A binder for this site on the HCP-like protein of Diversispora epigaea has to satisfy a chemically mixed surface. Aromatic and aliphatic side chains on helices and their connecting loops lie among glutamates and lysines, so covering the nonpolar parts also means accommodating nearby charges. The binder here is a nanobody (VHH), numbered sequentially along its chain, as is the target. All structures and binding outcomes come from computational prediction, and none has been measured.

Target sequence: MENKNKTINIEEEEFSEGGSSDGQYNLGCCYENGLGTTKDEGKAFQWYLKSAEGGNLKGQFKLGTFYFSGIGIIKDEEKAIQYYMKSAEGGHLNGQFFLGCCYHYGIGTIENEEKAFQWYLKSAEGGSQLG

Starting nanobody: QVQLVESGGGLVQAGGSLRLSCAASESISSFNAMGWFRQAPGPEREFVATIRIANGNTYYRNSVKGRFTISRDNAKNTVYLQMNNMKPEDTAVYYCAAGNTNYLIVPGEFDYWGQGTQVTVSS

Here is the predicted structure of the unmutated complex.
């Protein structure tokens, strides 16, 4: 999809509901990194949100990170772990690693070394580069 | 070259307090994240506390919430870790780290590291 405007009004974009979640993820990356547009963390968050709601595992992982770090949104550890969990359960390796971290350090959840180990193991067996 | 220099470690009795300082050789505004990791006897440095420099948001492992406070002084290019009500489990080498990462709890995402300062909590 061609973006003819440096700023995209997400509430007005009909293709966001009928567009691919991969395309929505890619737009998030463009706004996050200023690729072909001015860097805009708030818009990056909105596009990652649409991608994540469309089931894109990378979008779910990015949304978890944005909620955890307060990028483009007020930080929220409970929502961060929820999105990391969605990404992890779908098989995203870095989502699995970060879900392991959430259990390991008690981020948005009660510390649980057994769950942390199991998620770290799944991530490591799949070759996560973060962990 | 970025250098990070920790100070303030030492021996403390359980229940006591220490304050760690990490002085950066450059403006800390050049990083989006700084923080503290620790290594007890064992294989890996573990997340303790980090701060996102731009917005001041702080992040803590749960076992130190309410006892440890990370803060910064931009004018001194320094990040602090105030450690209160210390427990023997807090015994470790504490490392200051800085980087341009959104993954604030992953040691491998931080590009710059101090040499570490020993903190020992006697029971």
């Amino acid at each position: 999809m061609e973006n003819k405007n440096k700023t995209i009004n997400i509430e007005e974009e009909e293709f966001s509901e009928g567009g691919s979640s991969d395309g929505q993820y890619n737009l998030g990356c463009c706004y996050e990194n200023g690729l072909g547009t001015t860097k805009d963390e708030g818009k990056a968050f909105q596009w990652y949100l649409k991608s994540a709601e469309g089931g894109n595992l990378k979008g779910q992982f990015k949304l978890g990170t944005f909620y955890f770090s307060g990028i483009g949104i007020i930080k929220d550890e409970e929502k961060a772990i929820q999105y990391y969990m969605k990404s992890a359960e779908g098989g995203h390796l870095n989502g699995q690693f970060f879900l392991g971290c959430c259990y390991h350090y008690g981020i948005g959840t009660i510390e649980n070394e057994e769950k942390a180990f199991q998620w770290y193991l799944k991530s490591a067996e799949g070759g996560s580069q973060l962990g | 070259q970025v250098q990070l220099v920790e100070s303030g470690g030492g021996l403390v009795q359980a229940g006591g307090s220490l304050r760690l300082s990490c002085a950066a050789s450059e403006s800390i505004s050049s990083f989006n994240a700084m923080g503290w990791f620790r290594q007890a006897p064992g294989p890996e440095r573990e997340f303790v506390a980090t701060i996102r420099i731009a917005n001041g948001n702080t992040y803590y492992r749960n076992s130190v919430k309410g006892r440890f406070t990370i803060s910064r002084d931009n004018a001194k290019n320094t990040v602090y870790l105030q450690m209160n009500n210390m427990k023997p489990e807090d015994t470790a080498v504490y490392y200051c780290a800085a980087g341009n990462t959104n993954y604030l709890i992953v040691p491998g995402e931080f590009d710059y590291w101090g040499q570490g300062t020993q903190v020992t909590v006697s029971s």

In the starting model, CDR3 residues Tyr103, Ile105 and Val106 cover a largely hydrophobic patch that includes target Phe61, Phe68, Phe97 and Phe98, while binder Asn102 hydrogen-bonds to target Glu32. In CDR2, Arg52 forms a salt bridge with target Glu41, and Tyr59 lies against target Phe68, Ser69 and Lys75. The framework meets the target around its Tyr105 and Glu77. Each mutant is compared with its parent, the best design up to that point.

Carrying Thr58→Glu and Tyr59→Arg in CDR2, the binder is predicted to bind less well than the parent. In the parent, the Thr58 backbone hydrogen-bonds to target Lys75, and Tyr59 adds a hydrogen bond to the backbone of target Ser69. The mutant cannot be placed reliably on the target, so its contacts are unknown. Arginine may be repelled by Lys75, but the two changes cannot be separated.

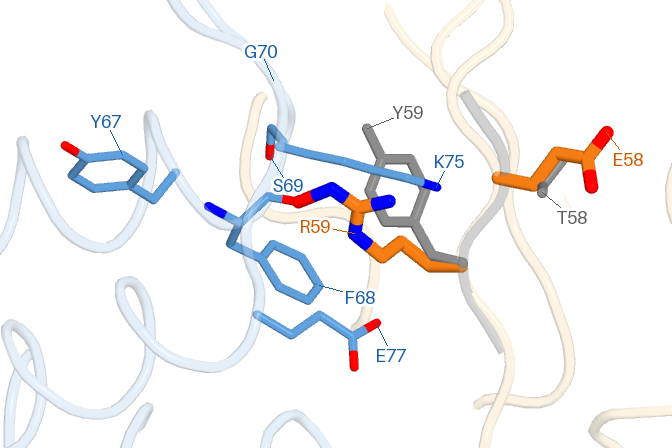
Thr58→Glu and Tyr59→Arg near target Phe68, Ser69, Lys75 and Glu77, with old side chains in gray, new ones in orange and target residues in blue. The close-ups each come from a single predicted structure, whose polar contacts are dashed; the text goes by what most predictions agree on, which may be fewer bonds.

The CDR3 pair Asn102→Asp and Leu104→Arg is computed to be highly unfavorable for binding. Asn102 hydrogen-bonds to target Glu32 and, through its backbone, to target Ser69, whereas Leu104 only grazes target Phe68 and Ser69. No dependable model of the mutant complex emerges. Aspartate would replace a hydrogen-bond donor with a negative charge beside Glu32, a plausible source of repulsion, although Arg104 may share the blame.

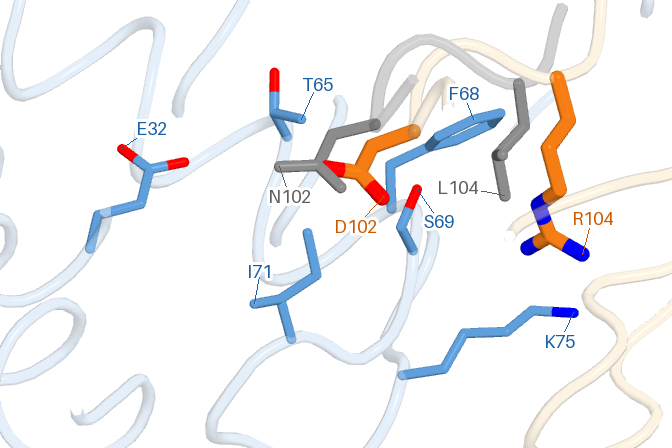
Asn102→Asp and Leu104→Arg with target Glu32, Phe68, Ser69 and Ile71.

If the binder takes on Arg52→Tyr and Thr58→Val in CDR2, its engagement with the target is expected to be impaired. Arg52 pairs with target Glu41 and rests against target Ile71, and tyrosine cannot supply the charge for that salt bridge. Valine could in principle keep the backbone bond from position 58 to target Lys75. The lost charge is thus the likelier cause, though the mutant's placement is too uncertain to confirm it.

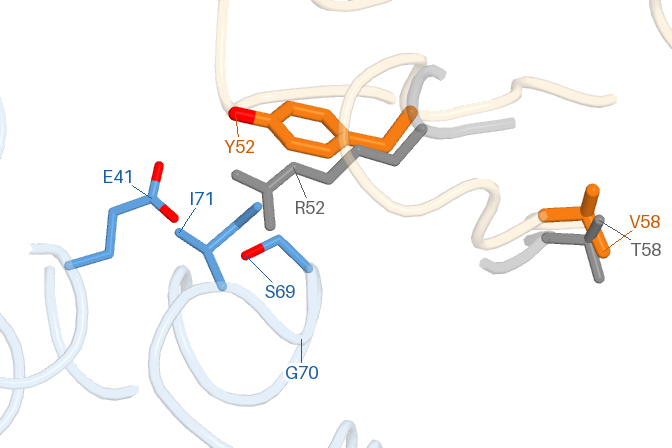
Arg52→Tyr and Thr58→Val with target Glu41, Ser69, Gly70 and Ile71.

Given Glu109→Trp in CDR3, the binder is predicted to bind about as well as before. The glutamate has no persistent partner, while the tryptophan reaches Leu130 near the end of the target chain. This added hydrophobic contact may be too peripheral to matter, and the change is not kept.

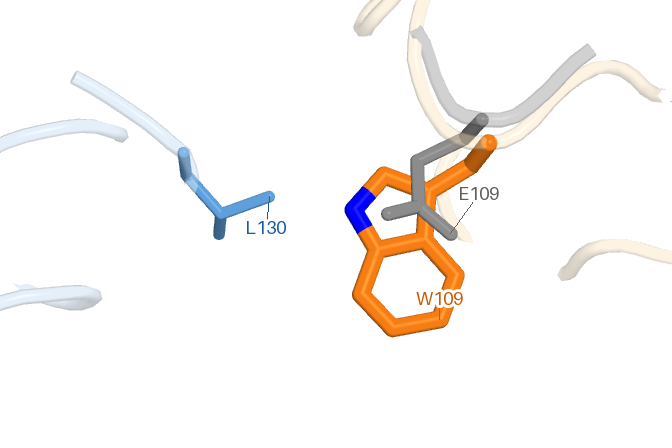
Glu109→Trp with target Leu130.

With Tyr59→Ser in CDR2 and Asn102→Leu in CDR3, predicted binding improves. Ser59 stays against target Phe68 and hydrogen-bonds to target Lys75, while tyrosine's bond to target Ser69 and the Thr58 backbone bond to Lys75 disappear. Leu102 touches target Glu32 and Ile71 but loses the hydrogen bonds of the asparagine. A small hydroxyl side chain may suit Lys75 better than a bulky ring, but this mutant alone cannot assign the gain. It becomes the parent.

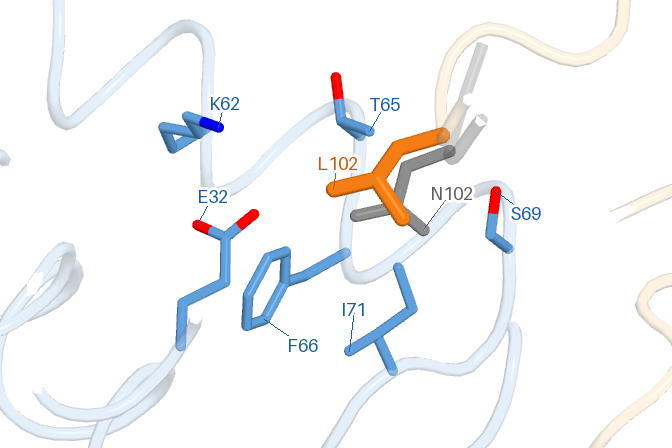
Asn102→Leu with target Glu32, Thr65, Ser69 and Ile71.

Between the parent and its Gly108→Glu mutant, the prediction finds little to choose. Neither residue at this CDR3 position holds a steady contact with the target, which is consistent with the neutral result. The parent keeps its glycine.

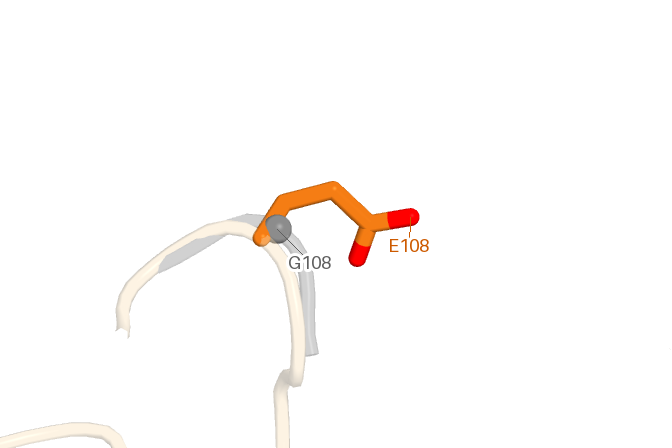
Gly108→Glu, with no target residue near enough to be drawn.

Carrying Leu102→Asn and Tyr103→Ser in CDR3, the binder is weaker than the parent in the prediction. Asn102 recovers its hydrogen bonds to target Glu32 and Ser69, and binder Leu104 settles against Ser69. However, where Tyr103 spans target Phe61, Thr65 and Phe98, serine reaches only Phe98. Uncovering this helical surface probably costs more than the restored bonds return.

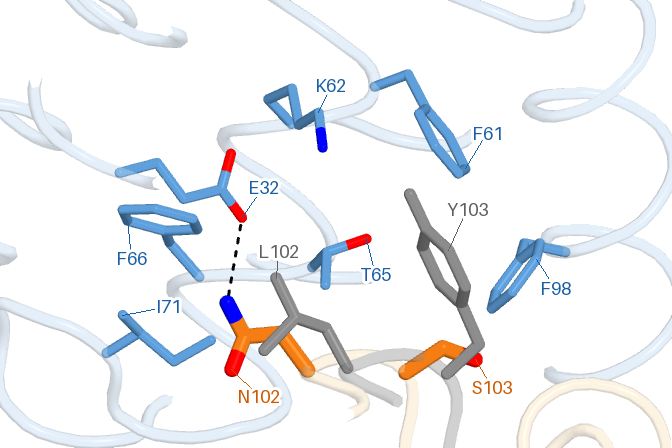
Leu102→Asn and Tyr103→Ser with target Glu32, Phe61, Thr65, Ile71 and Phe98.

Tyr103→Arg on its own is predicted to be strongly unfavorable for binding. The mutant has no well-defined position on the target. Arginine is long enough to enter the space between target Phe61, Thr65 and Phe98, but it lacks the aromatic ring and would bring a positive charge near target Lys62. Either feature could account for the loss.

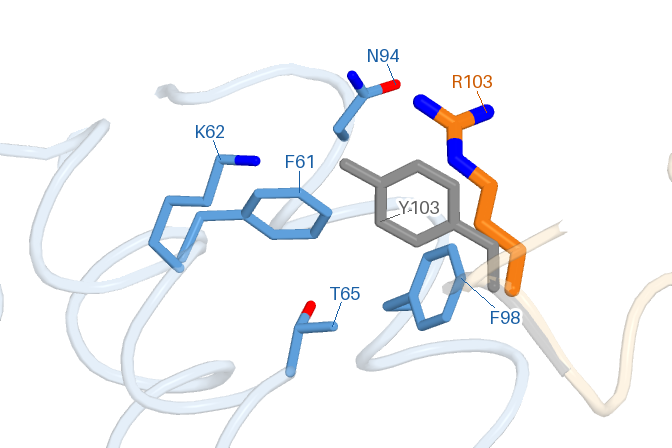
Tyr103→Arg with target Phe61, Lys62, Thr65 and Phe98.

If the binder takes on Leu102→Asn alone, its modelled engagement with the target is enhanced. The amide again hydrogen-bonds to target Glu32, which leucine can only touch, and the backbone bond to target Ser69 returns while contact with target Ile71 persists. Framework Glu46 also gains a hydrogen bond to target His104. This mutant becomes the parent. It differs from the start only by Tyr59→Ser, which identifies serine as the source of the earlier predicted gain. It also singles out Tyr103→Ser as the harmful change in the pair that restored Asn102.

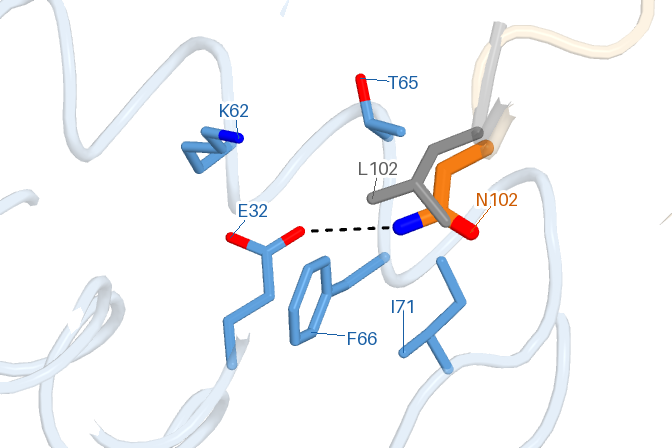
Leu102→Asn with target Glu32, Lys62, Thr65 and Ile71.

Given Leu104→Arg and Ile105→Leu in CDR3, the binder is expected to bind the target worse. Arg104 lies against target Ser69, which leucine only brushes. Binder Ile105 reaches target Phe68, Phe98, Cys101 and Ile107, but Leu105 retains only Phe68. Elsewhere, binder Asn55 gains a hydrogen bond to the target Gly70 backbone, binder Glu46 loses its bond to target His104, and binder Arg52 loses a contact that it makes with Ser69 in this parent. The loss could stem from either change or from the resulting shifts.

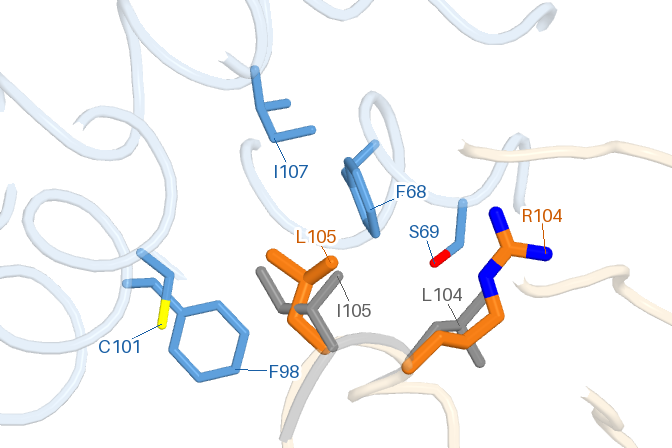
Leu104→Arg and Ile105→Leu with target Phe68, Ser69, Phe98, Cys101 and Ile107.

With Asn102→Ile and Tyr103→Phe, predicted binding suffers. Ile102 contacts target Thr65 and Ile71 and keeps the backbone bond to target Ser69, but cannot hydrogen-bond to target Glu32. Phe103 covers the same surface as tyrosine but lacks the hydroxyl, which in this parent bonds to target Lys62. Binder Arg52 gains contact with Ile71, and the bond from binder Glu46 to target His104 is lost. The result suggests that nonpolar contact does not replace these polar interactions, without showing which matters more.

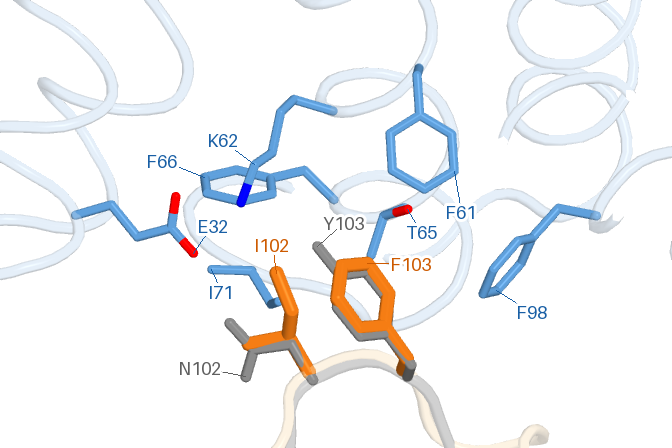
Asn102→Ile and Tyr103→Phe with target Glu32, Phe61, Lys62, Thr65, Ile71 and Phe98.

Of the parent and the mutant with Asn57→Ser and Tyr103→Met, the parent is by far the better predicted binder. In CDR2, Asn57 only skims the target, whereas Ser57 hydrogen-bonds to the backbone of target Ser69. Met103 still touches target Phe61 and Phe98 but gives up Thr65 and the bond to Lys62, and binder Glu46 again loses its bond to target His104. A flexible chain is probably a poor substitute for the ring, in line with the other replacements at 103, though Ser57 is not tested separately.

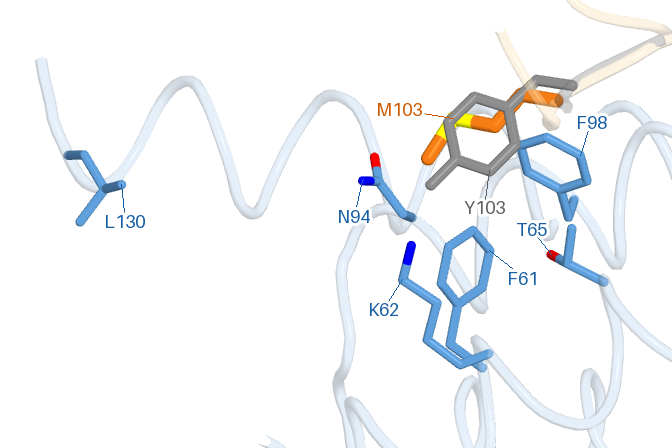
Tyr103→Met with target Phe61, Lys62, Thr65 and Phe98.

Carrying Ile105→Leu and Gly108→Glu, the binder is improved over the parent in computed binding. The contacts do not explain this: Leu105 again keeps only target Phe68, and Glu108 has no steady partner. Gly108→Glu was neutral in an earlier parent, and Ile105→Leu is never tested alone, so neither can take the credit. The result does hint that Arg104 was the problem when it accompanied Leu105. Both changes are carried forward in the new parent.

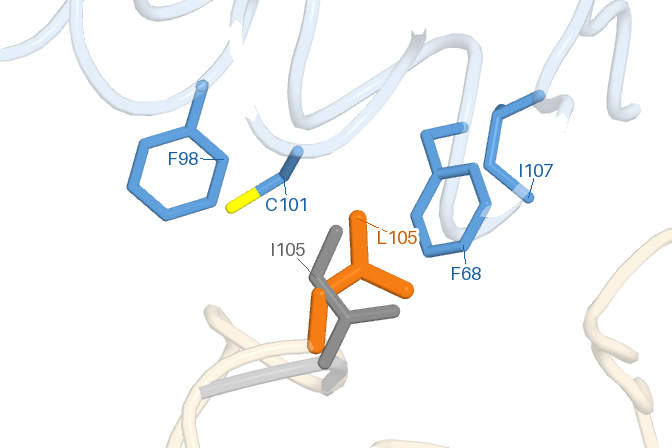
Ile105→Leu with target Phe68, Phe98, Cys101 and Ile107.

Arg52→Glu is very unfavorable for modelled binding. In the parent, the arginine forms a salt bridge with target Glu41 and touches target Ser69, while the mutant yields no credible bound arrangement. Reversing the charge presumably turns attraction to Glu41 into repulsion, and here no second change clouds the comparison.

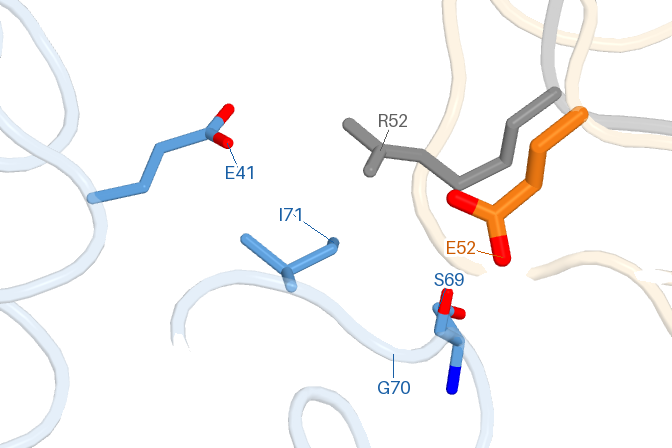
Arg52→Glu with target Glu41, Ser69, Gly70 and Ile71.

If the binder takes on Ile53→Trp and Ser59→Tyr in CDR2, its engagement is predicted to be greatly impaired. Neither residue at 53 makes lasting contact with the target. Tyr59 resumes its original contacts and the Thr58 backbone bond to target Lys75 returns, but the serine's bond to Lys75 is lost, as is the contact of binder Arg52 with target Ser69. The direction agrees with the earlier preference for serine. The size of the loss is not evident from the contacts, and Trp53 may disturb the loop itself.

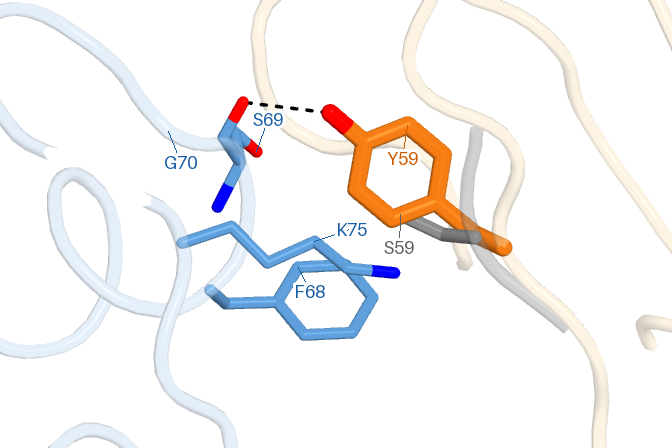
Ser59→Tyr with target Phe68, Ser69, Gly70 and Lys75.

Given Arg52→Leu and Ser59→Tyr, the binder is expected to bind the target far worse. Leucine cannot form the salt bridge to target Glu41, and tyrosine replaces the serine that bonds to target Lys75. The mutant's position is unresolved, as with the other replacements of Arg52, which suggests that this arginine helps anchor the complex. The share due to each change is unknown.

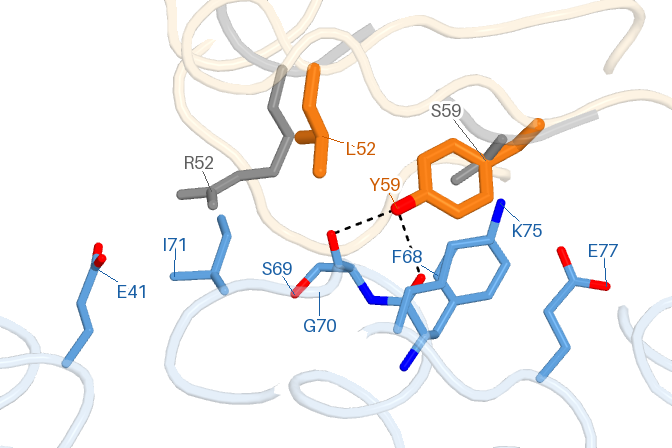
Arg52→Leu and Ser59→Tyr with target Glu41, Phe68, Ser69, Ile71 and Lys75.

The best design overall carries Tyr59→Ser, Ile105→Leu and Gly108→Glu. It is predicted to bind far better than the starting nanobody, with a confidently modelled interface.

Final nanobody: QVQLVESGGGLVQAGGSLRLSCAASESISSFNAMGWFRQAPGPEREFVATIRIANGNTSYRNSVKGRFTISRDNAKNTVYLQMNNMKPEDTAVYYCAAGNTNYLLVPEEFDYWGQGTQVTVSS

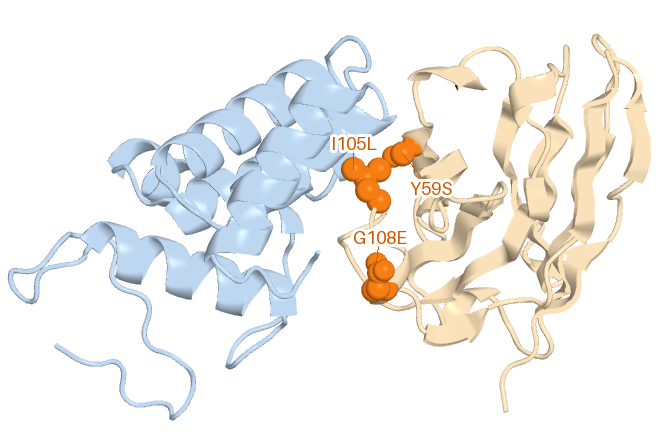
The whole final complex, with the target in pale blue, the binder in pale orange and the side chains that differ from the start as orange spheres.

For this target, the predictions favor a binder that combines aromatic packing with well-placed polar partners. Binder position 103 is best served by tyrosine, whose ring covers target Phe61, Thr65 and Phe98 and whose hydroxyl reaches target Lys62. Position 52 calls for arginine opposite target Glu41, position 102 for a neutral hydrogen-bond donor such as asparagine opposite target Glu32, and position 59 for a small serine beside target Phe68 and Lys75. Binder Leu105 and Val106 provide aliphatic contact with target Phe68 and Phe98. The framework contacts, present in the final model but never varied, join binder Glu46, Phe47, Arg61 and Asn62 to the target segment from His104 to Gly106, with salt bridges from binder Arg61 and Lys65 to target Glu111 and Glu77.

The predictions disfavor an acidic residue at binder position 52, non-aromatic residues at 103, a nonpolar residue at 102 and tyrosine in place of serine at 59. Aspartate at 102 and arginine at 59 or 104 are also suspect, although each is seen only alongside another change. Extra bulk at 109 brings no predicted benefit, and a greater number of contacts is not in itself a reliable guide at this site.